Biochemist: A tyrosine on one of the target's strands meets the nanobody through both its backbone and its side chain. The target is a DNA-binding, helix-turn-helix domain protein from a viral metagenome.

Its sequence, possibly a single domain, is: MQTVKYDTSETGWRTILKDYAADLLEKFILEWRLEGKTFEMNSGEAFRYESKQLEEQDRTISRASIIFALNDMVDMGLLAYRDKTGKGGHHRVYSLAMTPLQLEVYVVTNILQRVRDTWPDVYQKVVEVVQ

The starting nanobody is: QVQLVESGGGSAQPGGSLRLSCAVSGSISEIINVGWFRQAPGKQRELVARITVGSDAENYADSVKGRFTISRDNGWNTVYLQSNSLKPEDSAVYYCNVLVFYESLLIFENYWGQGTQVTVSS

Predicted structure:
Amino acid sequence: MQTVKYDTSETGWRTILKDYAADLLEKFILEWRLEGKTFEMNSGEAFRYESKQLEEQDRTISRASIIFALNDMVDMGLLAYRDKTGKGGHHRVYSLAMTPLQLEVYVVTNILQRVRDTWPDVYQKVVEVVQ
Amino acid sequence: QVQLVESGGGSAQPGGSLRLSCAVSGSISEIINVGWFRQAPGKQRELVARITVGSDAENYADSVKGRFTISRDNGWNTVYLQSNSLKPEDSAVYYCNVLVFYESLLIFENYWGQGTQVTVSS
């Protein structure tokens, strides 16, 4: 099986994320710009948001896929969560891990470090030419 | 320029508790998050718990959820990990971590302590 995490035919967050994951991250970024760092969503809210986005394309998505995408973005350092106790029990409430600018710098830095670690000789030569 | 010193490790019986501490010192720009990672022999280092500064978001590995609690003092000078209901699988070297952003250079730096051993007897 060939799984591609990067899609060079895409732009923006879809370059490194599946479309529904990118949609969710972009929602967090948009709301950050409107409300600041207090914006949060639980998985149910994220599921309802993305289901509505995909409905326009005659597509559906499972709640499990949304939860996986949110937690994958936590593992990547793009989102953070806190546990909240409510009438429905314990659940995660997600937010951006850092500012939108910091997210962009964080992703670029991690990608470049991975490239440098993977091909150190090629990386060094490319960096010298770009000067 | 950031120095991290862990303490509080040691031996415990299954079901026991340990409280780990991490003293944070030095010249610090913007702290993004602070946390605890662990590494058992032959395994990769894994996140145990993290607090995101500003939002107070607390992330936990599934394997420790409900048993471990991360906390900090008001000044972010000390970060704690209260480790309850310990299992032999929790045995590892525990590392404190701080992620710092330097806006003038647009770079992130991870700072790590030297680690503290936690051993839970089987």
């Amino acid at each position: 099986m060939q799984t591609v995490k990067y899609d060079t035919s895409e732009t923006g967050w879809r370059t490194i994320l599946k479309d529904y994951a990118a949609d969710l991250l972009e929602k967090f970024i948009l709301e950050w710009r409107l409300e600041g760092k207090t914006f949060e969503m639980n998985s149910g809210e994220a599921f309802r948001y993305e289901s509505k986005q995909l409905e326009e394309q005659d597509r559906t998505i499972s709640r499990a896929s949304i939860i996986f995408a949110l937690n994958d973005m936590v593992d990547m350092g793009l989102l953070a969560y806190r546990d909240k106790t409510g009438k429905g029990g314990h659940h995660r409430v997600y937010s951006l891990a850092m500012t939108p600018l910091q997210l962009e710098v964080y992703v670029v830095t991690n990608i470049l470090q991975r490239v440098r670690d993977t091909w150190p000789d090629v990386y060094q030569k490319v960096v010298e030419v770009v000067q | 320029q950031v120095q991290l010193v862990e303490s509080g490790g040691g031996s415990a019986q299954p079901g026991g508790s340990l409280r780990l501490s991490c003293a944070v010192s030095g010249s610090i720009s913007e702290i993004i998050n602070v946390g605890w990672f662990r590494q058992a022999p032959g395994k990769q280092r894994e996140l145990v718990a993290r607090i995101t500064v500003g939002s107070d978001a607390e992330n936990y590995a599934d394997s420790v959820k409900g048993r471990f609690t991360i906390s900090r003092d008001n000044g972010w000078n000390t970060v704690y990990l209260q480790s309850n209901s310990l299992k032999p699988e929790d045995s590892a070297v525990y590392y404190c971590n701080v992620l710092v952003f330097y806006e003038s250079l647009l770079i992130f730096e991870n700072y790590w302590g030297q680690g503290t051993q936690v051993t839970v007897s089987s």

How do they fit together?

Structural biologist: All structures and binding effects here are computed, not measured, and may be mistaken. Numbering is sequential along each chain, with no antibody scheme. That tyrosine is Tyr81, and its strand meets the binder's CDR2 and adjoining framework. CDR3 lies against the target helix carrying Gln102, Val105 and Tyr106. Each trial modifies the best design so far, the parent.

Biochemist: The binder's Phe101, in CDR3, rests against target Gln102 and Val105. True or false: F101L would outperform the starting design.

Structural biologist: False, it is predicted to underperform badly. No reliable bound arrangement emerges, so I can only infer that leucine cannot replace the ring's broad surface against the helix. Phe101 stays.

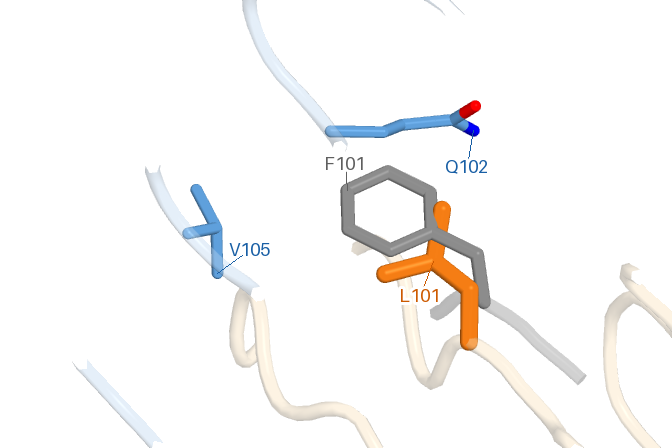
F101L beside Gln102 and Val105, with the old side chain gray, the new one orange and target residues blue. Dashes in these pictures mark polar contacts in a single prediction; only those that persist from model to model count as bonds in the text.

Biochemist: In CDR2, Ala57 touches target Ala80 and Tyr81, while Asn59 lies against Tyr81 and hydrogen-bonds to its backbone. What happens to binding with A57E and N59Q?

Structural biologist: Predicted binding deteriorates sharply, and the parent stands. The binder has no dependable placement. Both side chains grow and may fit the strand poorly, but I cannot separate their effects.

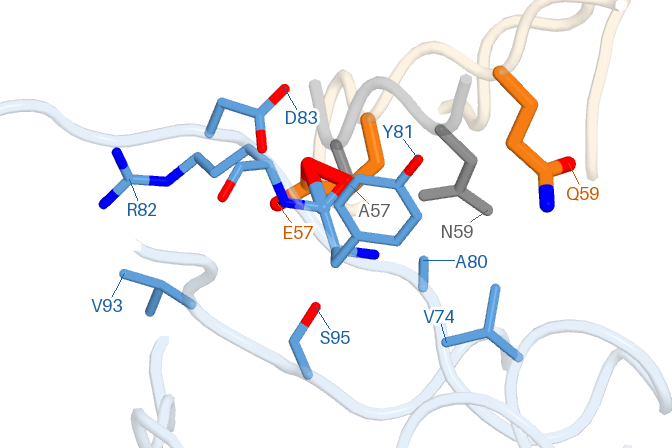
A57E and N59Q near target Ala80, Tyr81, Arg82 and Asp83.

Biochemist: Thr52 in CDR2 contacts target Ala97, and Val100 in CDR3 has no steady partner. Does T52V with V100A enhance binding?

Structural biologist: Yes, it is predicted to, and both replacements enter the parent. Val52 reaches target Ala80 as well as Ala97, while Ala100 still lacks a steady contact. Trading a hydroxyl for a methyl plausibly suits those nonpolar alanines, though either replacement could be responsible.

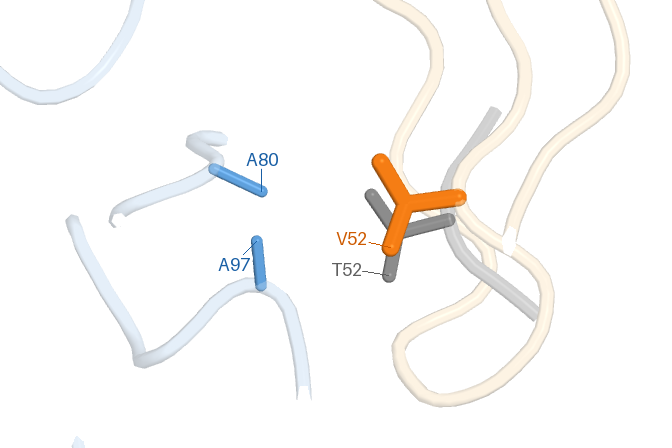
T52V with target Ala80 and Ala97.

Biochemist: In CDR3, Leu106 grazes target Leu101 and Val105, and Phe108 nestles among Met98, Gln102, Val105 and Tyr106. True or false: L106A with F108W would outperform the parent.

Structural biologist: False, it is expected to fall far short, so neither is kept. The complex becomes too uncertain to read. Tryptophan may be too bulky, alanine may remove useful nonpolar surface, or both.

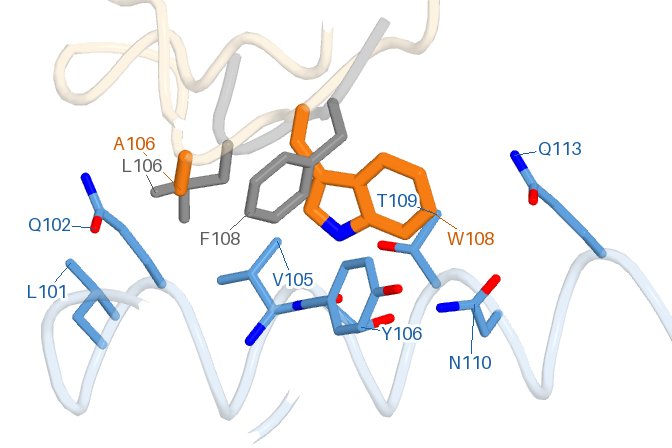
L106A and F108W near target Leu101, Gln102, Val105 and Tyr106.

Biochemist: Gly54 in CDR2 only brushes target Lys37. What happens when the binder carries G54R?

Structural biologist: Modelled binding improves, and this becomes the parent. Arg54 lies against target Trp32 and Met98. Its long side chain probably covers hydrophobic surface that glycine cannot reach, so the gain need not come from charge.

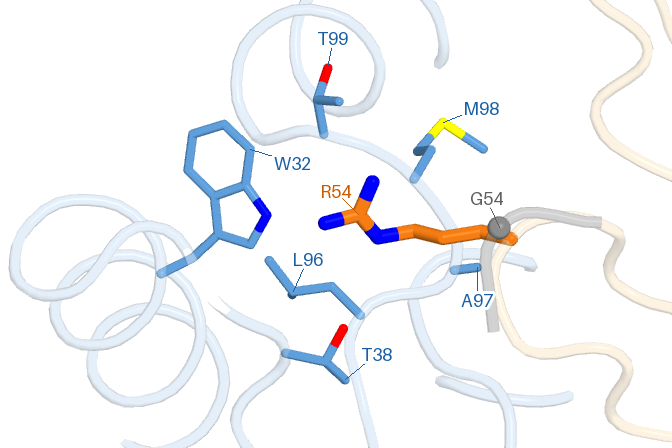
G54R with target Trp32, Ala97, Met98 and Thr99.

Biochemist: The binder's Phe101 contacts target Gln102 and Val105, and its Leu106 now leans on Val105 too. Does F101L with L106N enhance binding?

Structural biologist: No, it greatly reduces predicted binding, and both are dropped. There is no trustworthy complex to inspect. F101L is already very damaging alone, so this says little about asparagine at 106.

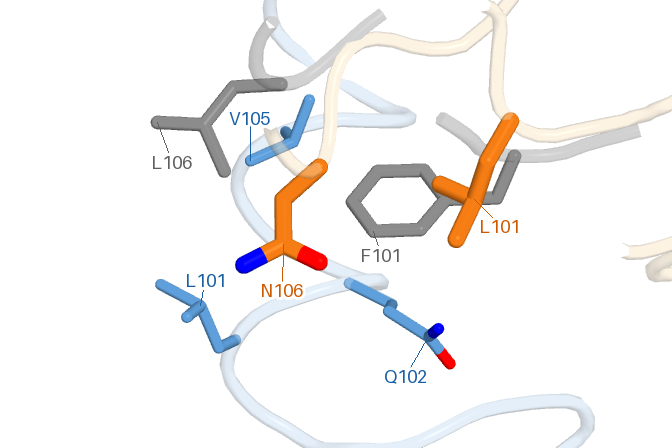
F101L and L106N beside target Leu101, Gln102 and Val105.

Biochemist: Ser55 in CDR2 skims target Ala80, Arg82 and Ser95. True or false: S55A would outperform the parent.

Structural biologist: True, according to the prediction, and it is carried forward. Ala55 skims the same residues plus Leu96. Elsewhere, binder Arg54 gains contact with target Thr99, while binder Leu99 eases away from Tyr106. These small shifts don't clearly explain the gain.

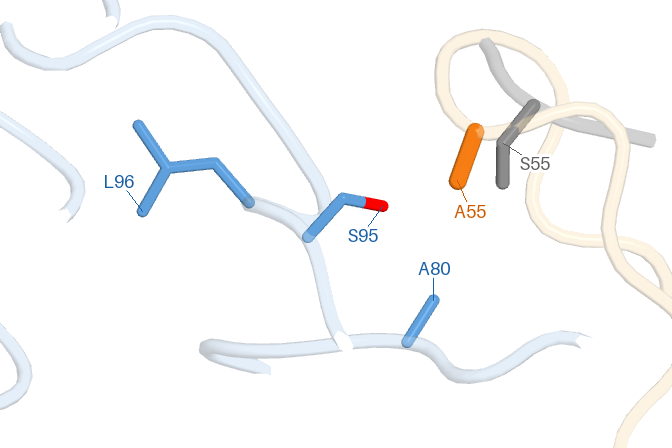
S55A near target Ala80, Ser95 and Leu96.

Biochemist: Glu30 in CDR1 hydrogen-bonds to target Gln102, and Arg50 in CDR2 to the backbone of target Val74. What happens with E30L and R50Q?

Structural biologist: Binding is expected to deteriorate, so the parent stays. Leu30 hardly reaches Gln102, and Gln50 has no steady contact. Losing those hydrogen bonds is a plausible cause, but this trial cannot say which matters.

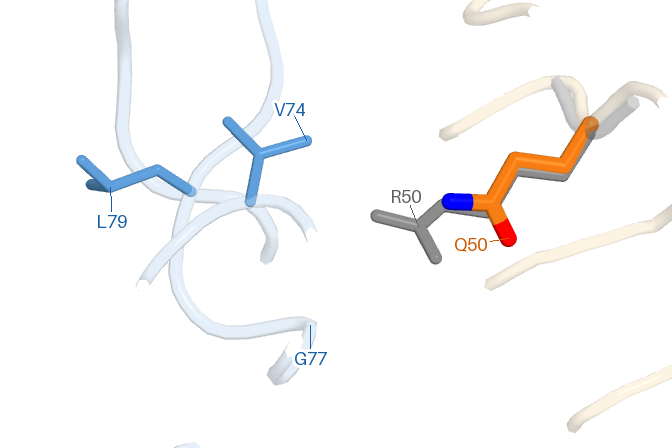
R50Q with target Val74, Gly77 and Leu79.

Biochemist: Binder Asn59 bonds to the target's Tyr81 backbone, and binder Phe108 sits against Met98 and the helix. Does N59D with F108Y enhance binding?

Structural biologist: No, computed binding falls steeply, and neither is retained. Asp59 still touches Tyr81 but loses the hydrogen bond, and the backbone of binder Tyr60 loses its bond to Tyr81 too. Tyr108 keeps the helix contacts and bonds to the Gln102 backbone, but leaves Met98. Aspartate's lack of an amide donor may matter, although either replacement could do the damage.

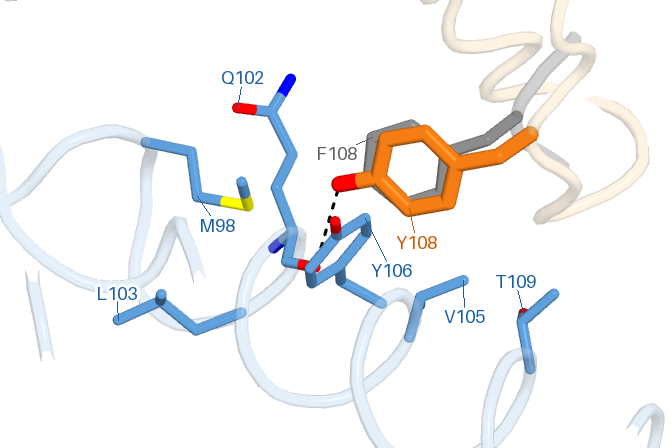
F108Y among target Met98, Gln102, Val105 and Tyr106.

Biochemist: Binder Arg54 now rests on target Met98 and Thr99, near the similarly charged Lys37. Leu99 in CDR3 just grazes target Tyr106. True or false: R54H with L99W would outperform the parent.

Structural biologist: False, it is predicted to underperform and is set aside. His54 hydrogen-bonds to target Trp32 and contacts Lys37, Ala97 and Met98, while Trp99 meets Met98 and Tyr106. However, binder Tyr60 loses its backbone bond to Tyr81. Perhaps the added packing comes at the expense of fit along the strand.

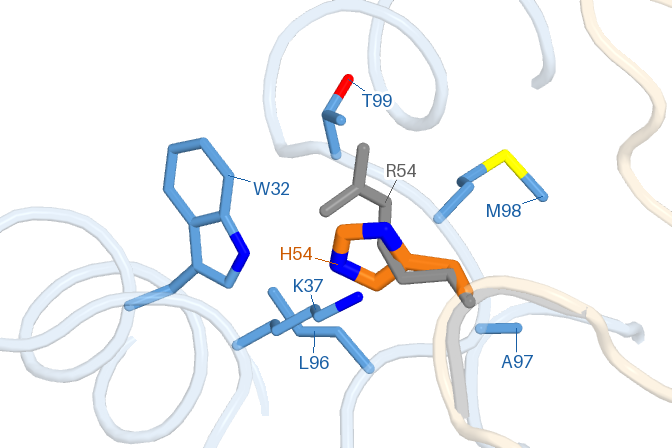
R54H beside target Trp32, Lys37, Ala97 and Met98.

Biochemist: What happens with N59S alone, replacing the asparagine that bonds to the target's Tyr81 backbone?

Structural biologist: Predicted binding deteriorates greatly, so Asn59 stays. Ser59 touches Tyr81 without that bond. The binder also loses the Tyr60 bond to Tyr81, the Arg50 bond to Val74 and the Arg54 contact with Thr99. Serine is probably too short to hold the strand, letting neighboring contacts slip.

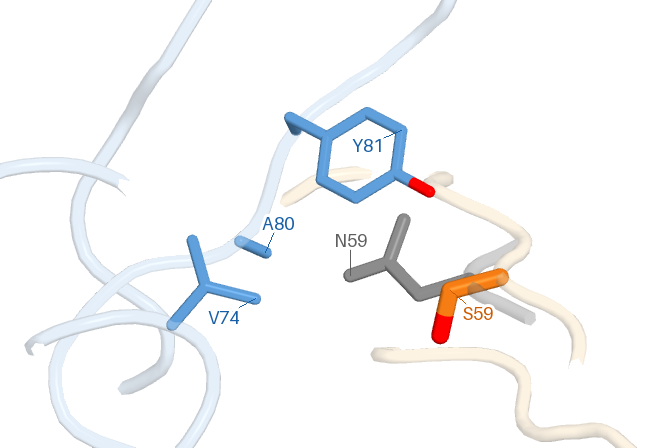
N59S with target Val74, Ala80 and Tyr81.

Biochemist: Back to the binder's Phe101, against target Gln102 and Val105. Does F101Y enhance binding?

Structural biologist: No, modelled binding is essentially unaltered, and the parent stands. Tyr101 keeps the same partners, and binder Leu99 settles against target Tyr106. Set beside the leucine result, this suggests that the aromatic ring matters and an added hydroxyl is tolerated.

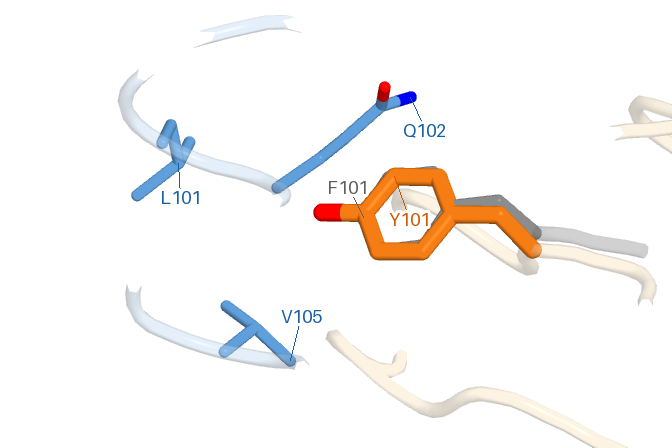
F101Y near target Leu101, Gln102 and Val105.

Biochemist: The parent's Leu99 makes only glancing contact with target Tyr106. True or false: L99I would outperform the parent.

Structural biologist: False, it is expected to underperform, so leucine remains. Ile99 has no steady target contact. So faint a contact hardly explains the loss, though branching nearer the backbone might alter how CDR3 sits.

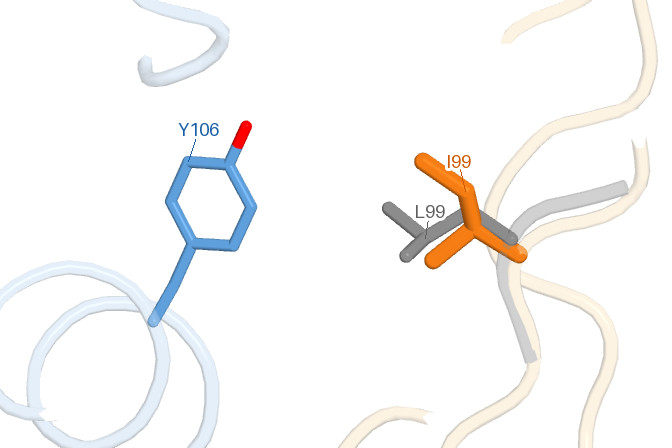
L99I beside target Tyr106.

Biochemist: What happens with N59E, which puts a longer, acidic side chain where the binder's asparagine bonds to target Tyr81?

Structural biologist: Computed binding deteriorates, though less than with serine, and Asn59 is retained. Glu59 contacts target Ala80 and Tyr81 and is modelled with a hydrogen bond to the Tyr81 backbone. Binder Leu99 also gains contact with Tyr106. Keeping a backbone bond may soften the loss, while the extra length or charge may suit the strand less well.

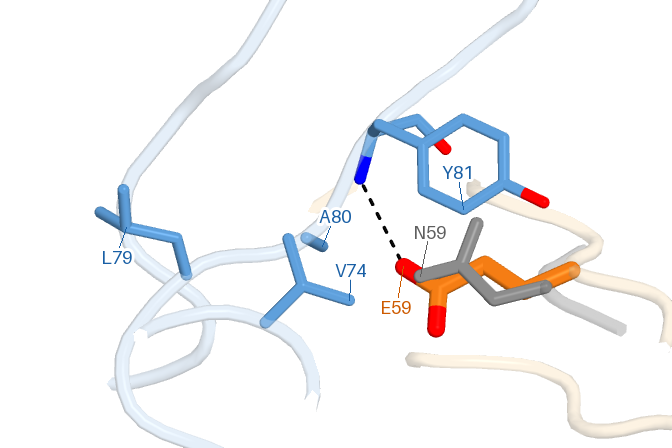
N59E with target Val74, Leu79, Ala80 and Tyr81.

Biochemist: And N59T, at that same contact with Tyr81? Does it enhance binding?

Structural biologist: No, it reduces predicted binding severely and is discarded. Thr59 touches Tyr81 without the hydrogen bond. The same Arg50, Arg54 and Tyr60 contacts vanish from the binder as with serine, although Arg54 picks up target Ala97. A short hydroxyl side chain apparently cannot reproduce the amide's reach and geometry.

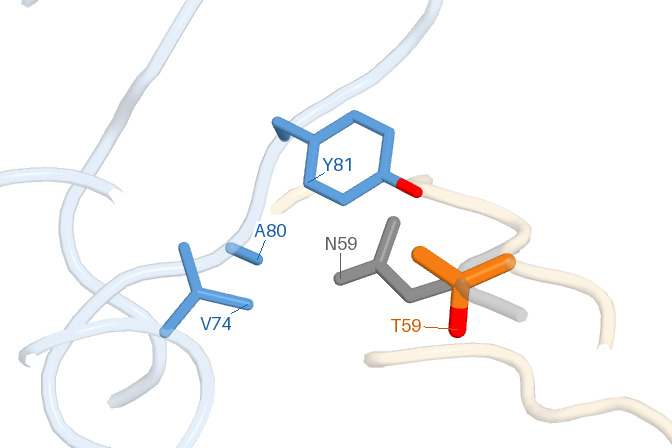
N59T near target Val74, Ala80 and Tyr81.

Biochemist: Binder Arg50 hydrogen-bonds to the target's Val74 backbone. True or false: R50K would outperform the parent.

Structural biologist: False, the two are predicted to roughly tie, and Arg50 stays. Lys50 merely brushes target Val74 and Gly77, so that bond seems dispensable. The earlier loss with E30L and R50Q might instead reflect the change at 30 or the missing positive charge at 50.

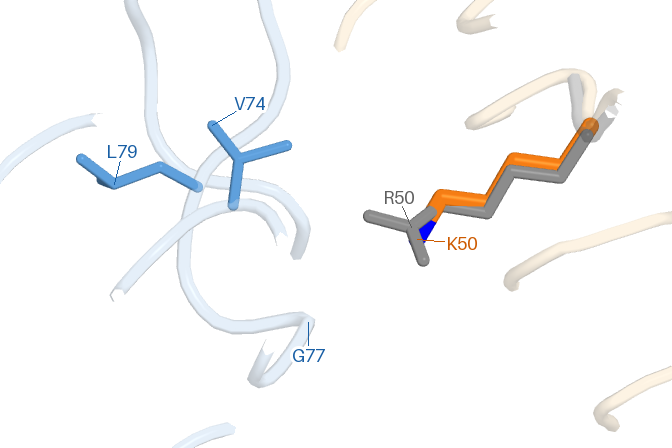
R50K beside target Val74, Gly77 and Leu79.

Biochemist: Binder Arg54 lies on target Met98 and Thr99, close to Lys37. What happens with R54Y?

Structural biologist: Expected binding stays about level, so the parent is unchanged. Tyr54 hydrogen-bonds to target Trp32 and contacts Lys37, Ala97, Met98 and Thr99. Removing the like-charge pairing brings no clear gain, which suggests that covering this patch matters more than charge.

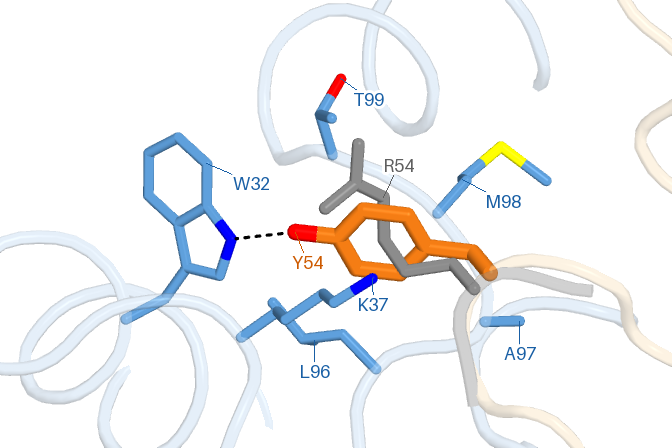
R54Y among target Trp32, Lys37, Ala97, Met98 and Thr99.

Biochemist: Which design comes out best overall?

Structural biologist: The one carrying T52V, G54R, S55A and V100A. It is predicted to bind far better than the start, with a confidently modelled interface.

Its sequence is: QVQLVESGGGSAQPGGSLRLSCAVSGSISEIINVGWFRQAPGKQRELVARIVVRADAENYADSVKGRFTISRDNGWNTVYLQSNSLKPEDSAVYYCNVLAFYESLLIFENYWGQGTQVTVSS

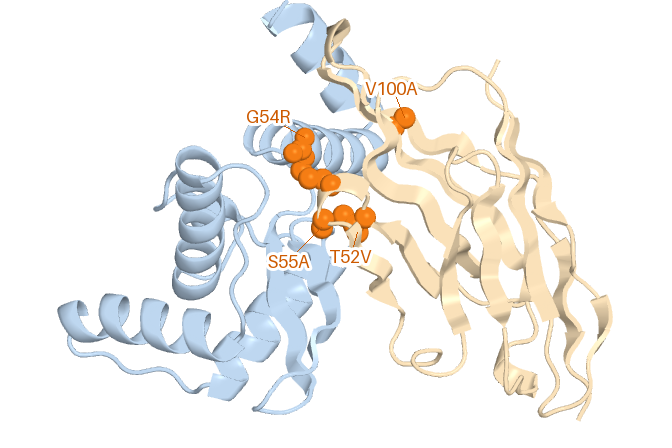
The whole final complex, with the target pale blue, the binder pale orange and side chains that differ from the start as orange spheres.

Biochemist: So what does this target want from a binder?

Structural biologist: Along the strand, the predictions favor asparagine at binder position 59, bonded to the target's Tyr81 backbone. The binder's Tyr60 backbone also bonds to Tyr81, and its Lys65 forms a salt bridge with Asp83, though neither position is varied. Against the helix, they favor an aromatic ring at 101, either phenylalanine or tyrosine. Phe108 is the safest choice beside it, although its alternatives appear only in paired replacements.

Around target Ala97 and Met98, they favor a large side chain at binder position 54, arginine or tyrosine, with alanine at 55. Val52 and Ala100 are supported only as a pair. Position 50 accepts arginine or lysine, and Glu30 and Leu99 are best kept.

They argue against shortening or acidifying residue 59, removing the ring at 101, and adding contacts elsewhere at the cost of the hydrogen bonds to Tyr81.